The target is an MD-2-related lipid-recognition domain-containing protein from the rotifer Adineta, or possibly a single domain of that protein. The site consists of two stretches of strand and loop, rich in nonpolar side chains and prolines.

Target sequence: MFAWFIVSLLFCSANFVWSATPYKDCGSTLATVQAFEVTDCAAAPCKFIKGHTYAMNLTFQAKEASKSATVSLHGIIGGIPVPFPIPDSNACNLGVKCPVAQSDVNVGSFAVPVLQSYPSLSLYVKIEVVADDQKQNYVCLQFPATIIAG

Starting sequence of the 93-residue helical minibinder: QEYENDEEQFEALFELMLALMAEYAGDYSEEYKEYIKEYREFFEKFKDSDPEERSEMLEMLAEFVENLPDERGEYAKEYYKEFKRFLKKRDKQ

This is the structural model for those sequences.
């Protein structure tokens, strides 16, 4: 009896590598989002220090096929969506196997540079992984963030 | 409702727009970097601007956006559209 509790606790601790970054789903219609992580962000709001680059990692299981996928990044400033460029938006170059097959599990990873020139502000970050029709989303997630001085 | 008033939200959006427009230009033009700098100085007084002054600035921004190359120009056009929509909503309230 006693050894069972110890083993169960160890297995629970060892078997869970969860995404530490809290988020809201905003319309992941073509996939099930399985994990999401932003570098150095374990609690909302994420604190983005100017001059730093942050990695964003997401895992999704596709429900539908697509020839390719595109990562789209927006900051929502008081309800106004502002597009942020990323170095490479082609998900096929970011860990997603293209063509995407139904039931595939993909792990996408991309860098988001936070420039020194950015003002300090509060926003929601919206990440989309858009299918080849440039309309439907494998992934849509949002999380709150602040851009702060280093 | 993250921002206390429309003026605070406007300043945040404008400051970000200037920063992103410089990034959208990339290595396109050093002269655009000076233009952005002049816009920042001119815009420090923007809190007291009237609709006519804002319209003139939108025309200058439209010209800037129209001259940006490639897919970076598409980012700039998207932001300009959202910013112009925000200004129209603000002016009606």
């Amino acid at each position: 009896m006693f050894a069972w509790f110890i083993v169960s606790l160890l297995f629970c601790s060892a078997n869970f590598v969860w995404s530490a970054t809290p988020y809201k789903d905003c319309g992941s219609t073509l996939a099930t989002v399985q994990a999401f992580e932003v570098t150095d962000c374990a609690a909302a709001p994420c604190k983005f220090i100017k001059g730093h680059t942050y990695a964003m990692n997401l895992t999704f299981q596709a429900k539908e096929a697509s020839k390719s996928a595109t990562v789209s990044l927006h900051g929502i400033i008081g309800g106004i969506p502002v597009p942020f460029p990323i170095p490479d938006s082609n998900a096929c170059n970011l860990g997603v196997k293209c063509p995407v097959a139904q039931s595939d599990v993909n792990v996408g990873s991309f860098a988001v540079p936070v420039l020194q020139s950015y003002p300090s502000l509060s926003l929601y970050v919206k990440i989309e992984v858009v299918a080849d029709d440039q309309k439907q989303n494998y992934v849509c997630l949002q999380f709150p963030a602040t851009i702060i001085a280093g | 409702q993250e921002y206390e008033n429309d003026e605070e939200q406007f300043e945040a959006l404008f400051e970000l727009m200037l920063a992103l427009m410089a990034e959208y230009a990339g290595d396109y033009s050093e002269e655009y970097k000076e233009y952005i700098k002049e816009y920042r100085e001119f815009f420090e007084k923007f809190k007291d601007s009237d609709p006519e002054e804002r319209s003139e600035m939108l025309e200058m921004l439209a010209e800037f956006v129209e001259n940006l190359p490639d897919e970076r120009g598409e980012y700039a056009k998207e932001y300009y559209k959202e910013f112009k929509r925000f200004l129209k909503k603000r002016d009606k309230q």

On the target, one stretch runs from I77 to P85 and the other from L115 to Y124. The starting binder meets them mainly with helices 1 and 4. All structures and binding effects described here are computed, not measured. Each variant is made from, and compared with, the best design so far, called the baseline.

With A12K+E23Q, the predicted affinity of the binder for the target falls. In the starting design, A12 grazes the target's P119 and L121, while E23 lies against its P85 and L115. The variant yields no reliable bound structure, so neither mutation can be singled out, and the baseline stands.

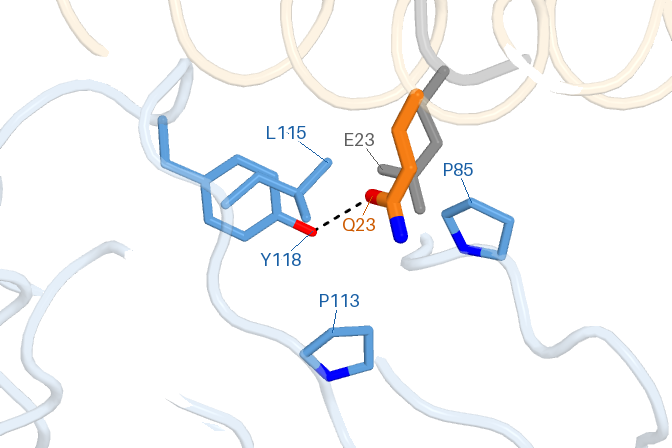
E23Q is shown near the target's P85, L115 and Y118, with the old side chain gray, the new one orange and target residues blue. Only one of the repeated predictions is pictured each time, with dashes for its possible hydrogen bonds; the description keeps to bonds found in a majority of the models.

In terms of predicted binding, E23Q+Y79L+E82S makes the binder superior to the baseline. Binder Q23 retains the glutamate's contacts and adds packing and a hydrogen bond to the target's Y118. On helix 4, L79 keeps target P83 but gives up V82, while S82 touches that valine and hydrogen-bonds to the backbone of target P81. Removing two carboxylates from a largely nonpolar surface plausibly lowers the cost of shedding water. All three mutations are carried forward.

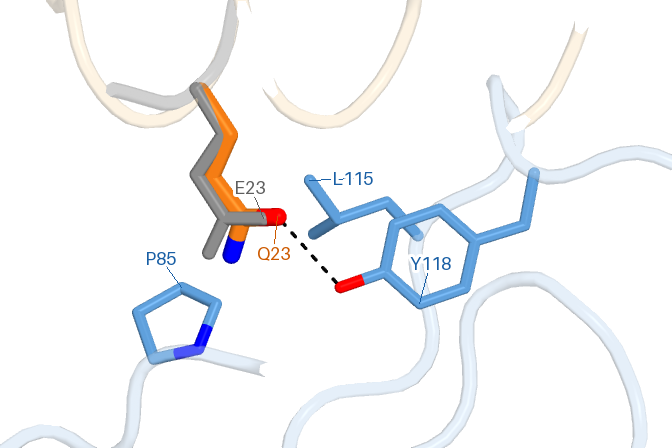
E23Q is shown with the target's P85, L115 and Y118.

As a result of L13F+L16P, predicted affinity decreases sharply. In the baseline, L13 touches the target's I77, and L16 nestles among its F84, Y118, P119 and L121. No dependable complex emerges for the variant. Proline lacks the amide hydrogen a helix needs, making it the likelier culprit, although the bulkier F13 may contribute.

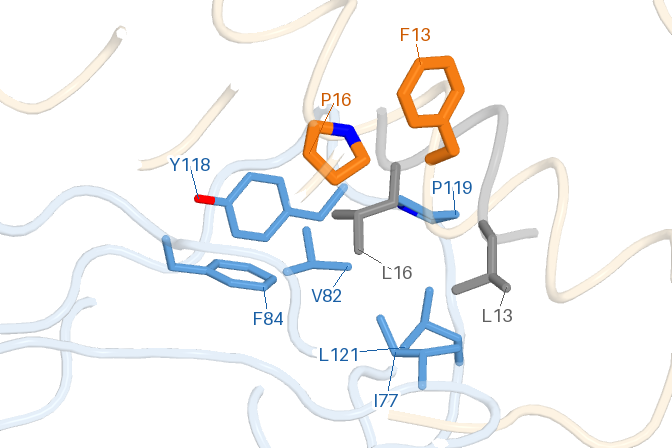
L13F and L16P are laid onto the earlier pose near the target's I77, F84, Y118, P119 and L121.

The computed affinity of the A12E+E15K+Y75F variant, set against the baseline, comes out far behind. Binder residues A12, E15 and Y75 originally touch the target's L121, P119 and P85, respectively; their replacements cannot be placed with confidence. A new acid beside a leucine, a reversed charge or the missing hydroxyl could each be responsible.

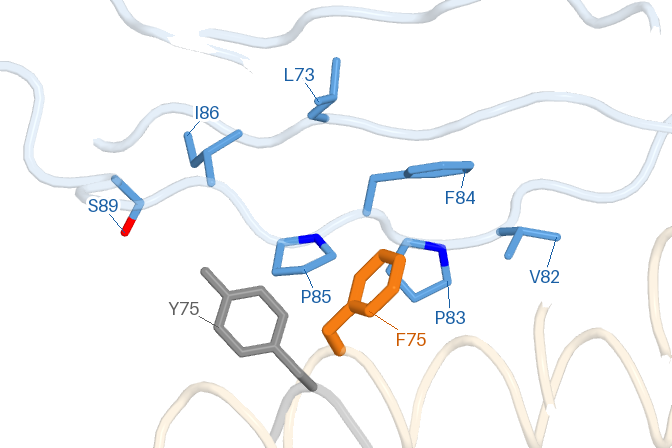
Y75F is laid onto the earlier pose near the target's P83, F84 and P85.

The Q1H+E78L variant's predicted affinity stays about level with the baseline. Binder position 1 only brushes the target's S122 in either form. Binder E78 hydrogen-bonds to target H74 and rests on P83, whereas L78 contacts target I80 and V82. Nonpolar packing may roughly offset the lost polar bond, and the baseline is retained.

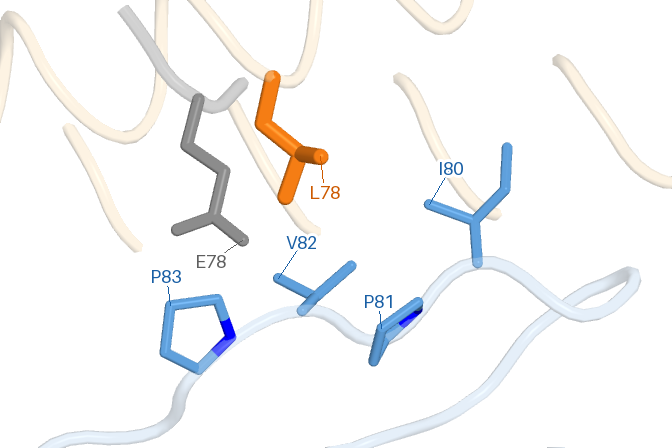
E78L is shown near the target's I80, V82 and P83, with the old binder laid onto the new pose.

S82Y+F86Y renders the binder less potent in the prediction. Binder S82 had bonded to the backbone of target P81, and F86 had covered target I80, but neither tyrosine holds a lasting contact. A large ring probably cannot reproduce serine's close approach, and an added hydroxyl offers an isoleucine nothing.

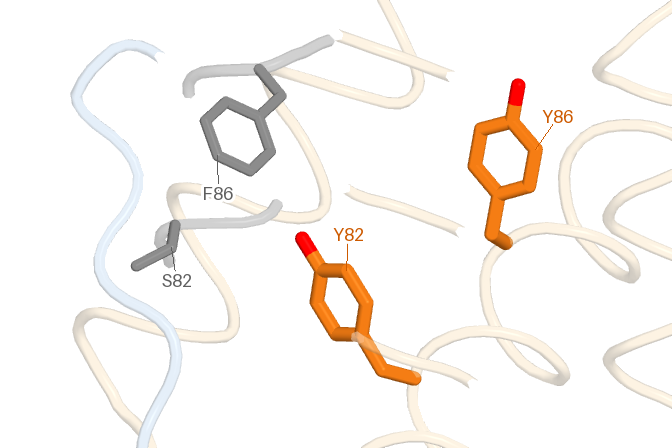
S82Y and F86Y are shown with the old binder laid onto the new pose and no target residue close enough to draw.

With Q9R+A12K+Y28F+R85M, predicted affinity rises. Binder Q9 scarcely reaches target G78, whereas R9 lies along both I77 and G78. K12 keeps the alanine's contact with target L121, M85 adds target P81 to the arginine's contact with I80, and position 28 stays off the interface. Long, flexible side chains may suit these spots because their methylene groups can cover nonpolar surface. The set becomes the baseline, showing that A12K, unsuccessful in its earlier setting, is acceptable in this one.

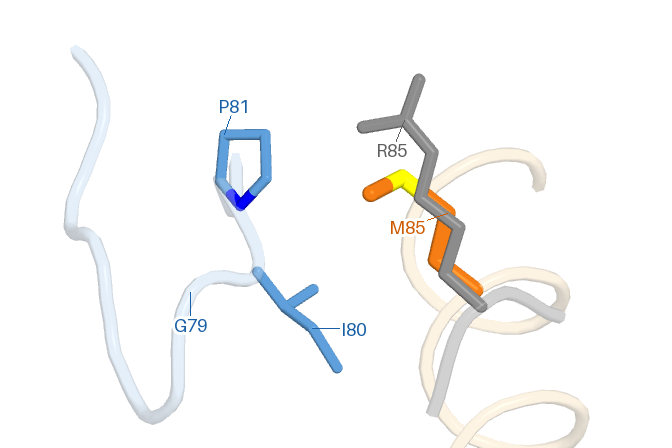
R85M is shown with the target's G79, I80 and P81.

For target binding, L20F+Q23M is expected to make the binder far inferior to the baseline. Binder L20 sits against the target's F84 and Y118, and Q23 touches L115 and hydrogen-bonds to Y118. The variant has no convincing bound arrangement. Both replacements are hydrophobic, but the ring may crowd the target's aromatic pair, and methionine gives up the polar amide.

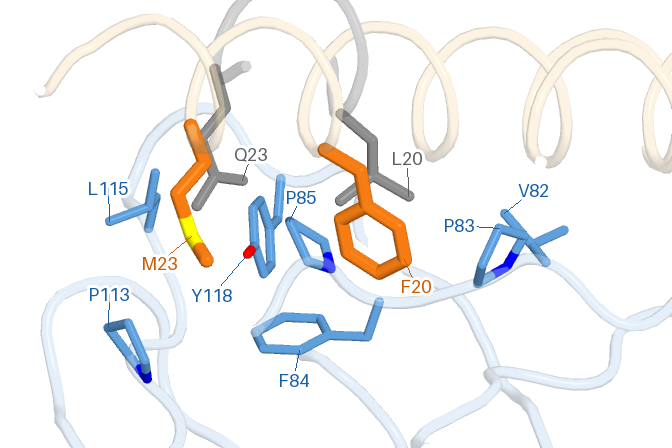
L20F and Q23M are shown near the target's F84, P85, L115 and Y118.

As a result of R9I+K12H+L16F+A19L, computed affinity drops steeply. The original binder residues line helix 1, spanning the target from I77 and G78 to F84, Y118, P119 and L121. Again no trustworthy complex is obtained. Enlarging positions 16 and 19 may hold the helix away from the surface, though none of the mutations is tested alone.

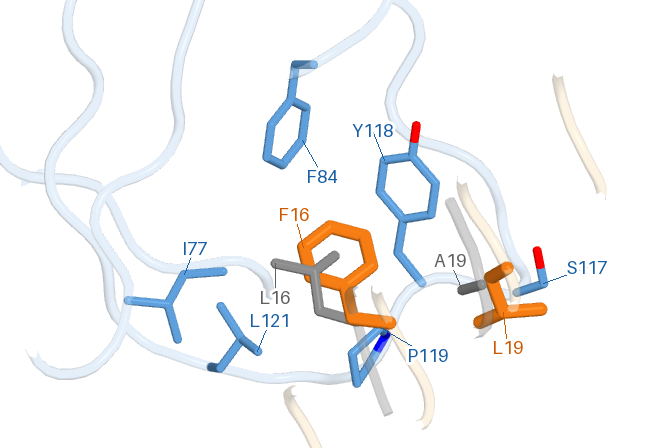
L16F and A19L are shown near the target's F84, S117, Y118, P119 and L121.

The predicted affinity of the M17Y+D91L variant comes out far ahead of the baseline. Binder Y17 touches the target's V82, as methionine did, and position 91 has no stable target contact before or after. Elsewhere, binder K12 gains a hydrogen bond to the backbone of target S120, and binder A19 and Y24 gain contacts with S117 and P85, while Q23 loses its bond to Y118. The rigid ring may seat helix 1 better, but the direct contacts do not explain so large a gain. Both mutations are kept.

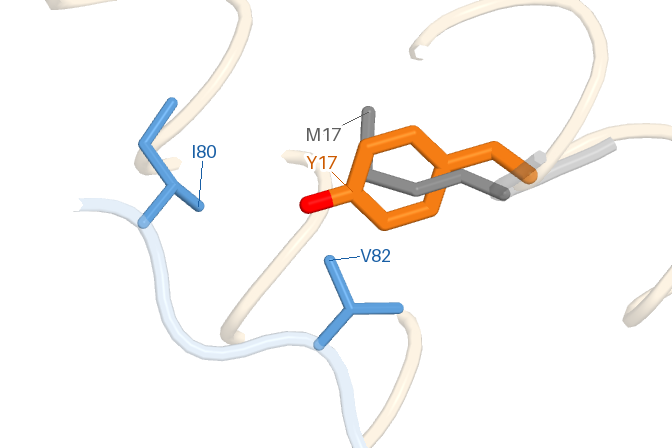
M17Y is shown with the target's I80 and V82.

The L18I+E74K variant's predicted affinity sinks far below the baseline. Neither binder position steadily touches the target in either form, yet binder R9 loses target I77 and G78, and L16 loses Y118. The effect is presumably indirect, perhaps through the poorer helix-forming tendency of isoleucine or the reversed charge.

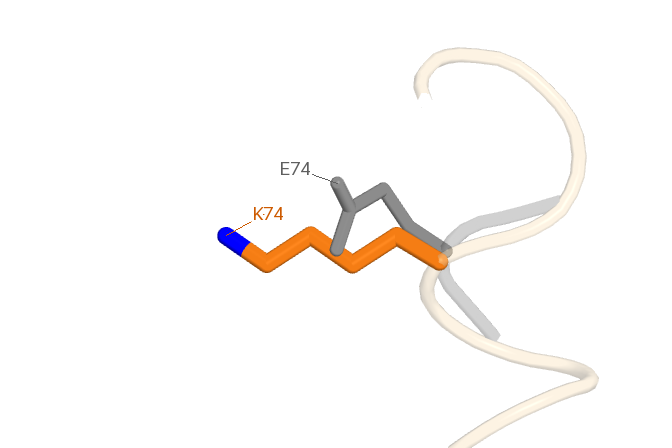
E74K is shown with no target residue close enough to draw.

Q23E+Y24A+E38D+F86L leaves the binder less potent in the model. Binder position 23 still touches target L115, and position 38 remains away from the target. However, A24 loses the tyrosine's contact with target P85, and L86 only skims I80. Aromatic faces pack well against proline and branched side chains, so trimming these rings is a plausible cause.

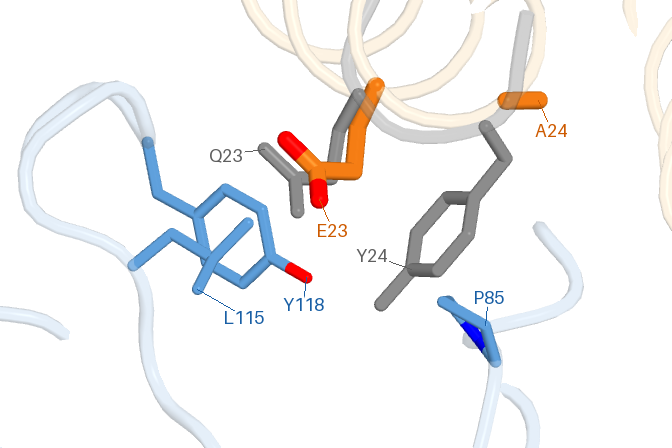
Y24A and Q23E are shown with the target's P85, L115 and Y118.

With F14M+G73M+E78K, predicted affinity falls a long way. Binder K78 hardly reaches the target's P83, on which glutamate rested, and binder Y24 loses P85. Positions 14 and 73 make no persistent target contact, so replacing the phenylalanine or the loop glycine may instead disturb the binder's own fold.

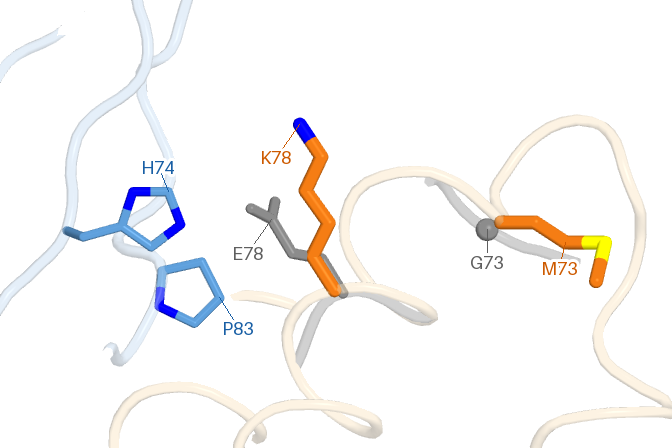
E78K and G73M are shown with the target's H74 and P83.

In predicted binding, Y3F+E15K+Y75A+E78Q makes the binder much inferior to the baseline, with no reliable complex. Binder Y75 had covered target P83, F84 and P85 and hydrogen-bonded to the P83 backbone, a reach alanine cannot match. Binder Y3 had engaged target L121 and S122, E15 had touched P119, and E78 had touched P83. This is the second unfavorable set to combine E15K with loss of Y75, so their effects remain entangled.

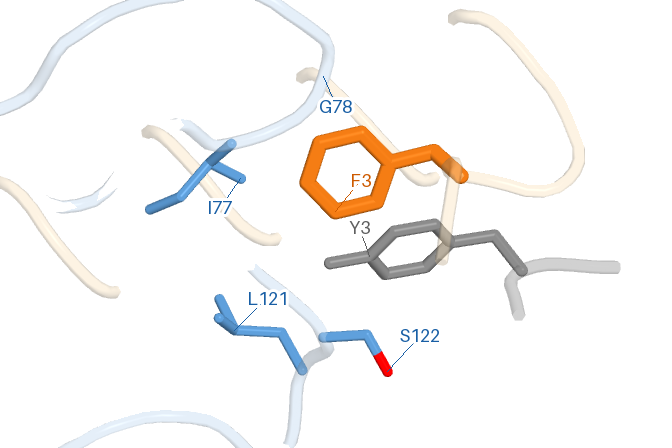
Y3F is shown near the target's I77, G78, L121 and S122.

As a result of D27L+S55K, computed affinity roughly holds. Both binder positions lie outside the interface, which otherwise loses only the contact of binder R9 with target G78. These positions appear tolerant, but the mutations are not adopted.

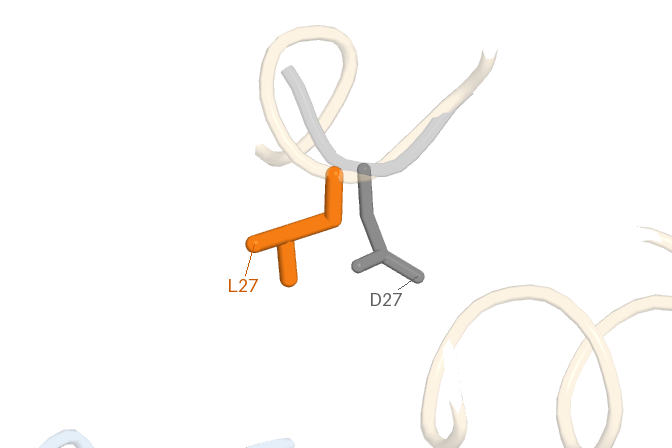
D27L is shown with no target residue close enough to draw.

The modelled affinity of the E2M+L20F variant comes out well behind the baseline. Binder M2 reaches target S122, L123 and Y124, where glutamate merely grazed S122, and F20 adds target V82, P83 and P85 to the leucine's partners. Meanwhile binder L16 loses target F84 and Y118, and A19 loses S117. The ring seems to win contacts by displacing its neighbors, consistent with the earlier L20F variant.

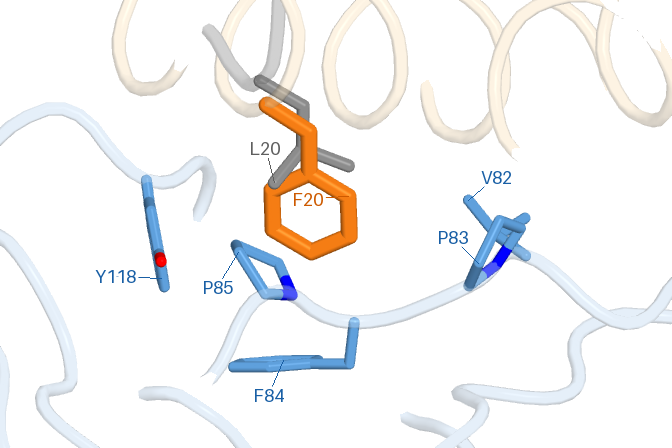
L20F is shown with the target's V82, P83, F84, P85 and Y118.

The L13I+V65A+E78K variant's affinity is predicted to sink far below the baseline. Binder I13 keeps target I77 but loses I80, and nearby R9 lets go of I77 and G78. K78 still touches target P83, and position 65 makes no steady target contact. Branching nearer the backbone may spoil the fit at 13, although the lysine or a loosened binder core could also matter.

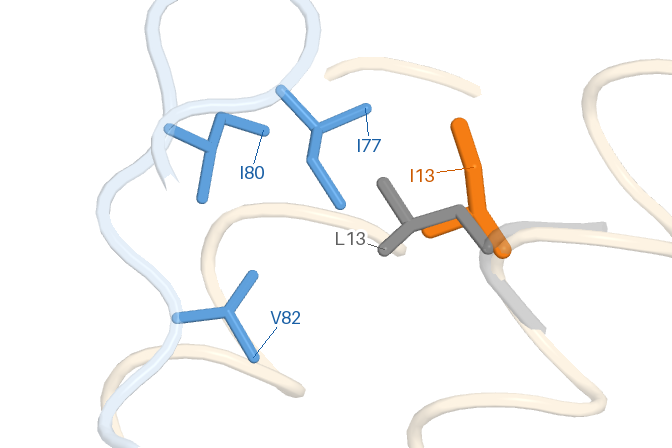
L13I is shown with the target's I77, I80 and V82.

F43L+F86L+K88E renders the binder much less potent by prediction. Binder L86 still touches target I80, and positions 43 and 88 stay clear of the target, though binder L16 and Y24 lose Y118 and P85. These contacts explain the large decline poorly; smaller side chains may weaken the support behind the binding helices.

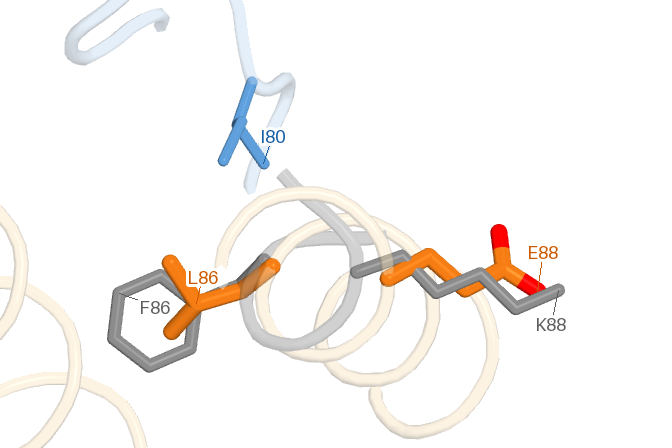
F86L and K88E are shown with the target's I80.

The best design is therefore the one reached with M17Y+D91L. It carries Q9R+A12K+M17Y+E23Q+Y28F+Y79L+E82S+R85M+D91L, has a confidently modelled interface, and is predicted to bind far better than the start.

Final sequence: QEYENDEERFEKLFELYLALMAQYAGDFSEEYKEYIKEYREFFEKFKDSDPEERSEMLEMLAEFVENLPDERGEYAKELYKSFKMFLKKRLKQ

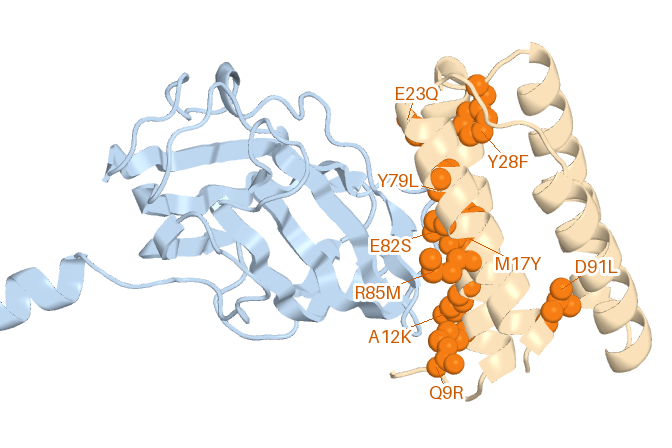
The final complex shows the target in pale blue, the binder in pale orange and side chains that differ from the start as orange spheres.

The predictions favor a closely fitted nonpolar face edged with hydrogen bonds to the target backbone, although every lesson here comes from grouped mutations. On binder helix 1, they favor leucines at 13, 16 and 20 against the target's I77, I80, F84, Y118, P119 and L121, with a small alanine at 19 and tyrosines at 17 and 24 over target V82 and P85. Long side chains at binder positions 9 and 12, glutamate at 15 and neutral glutamine at 23 complete this face, and binder Y3 bonds to the backbone of target S122.

On binder helix 4, the favored residues are Y75 across target P83 to P85, L79 on P83, a small S82 bonding to the P81 backbone, M85 on P81, and F86 and K89 on I80. The predictions argue against proline in helix 1, extra bulk at binder positions 16, 20 and 82, lysine at 15 or 78, and replacement of the rings at 24, 75 and 86. They also counsel care with residues that never touch the target, and against trusting any single contact: the bond from binder Q23 to target Y118 is absent from the best design and returns in several with much weaker predicted binding.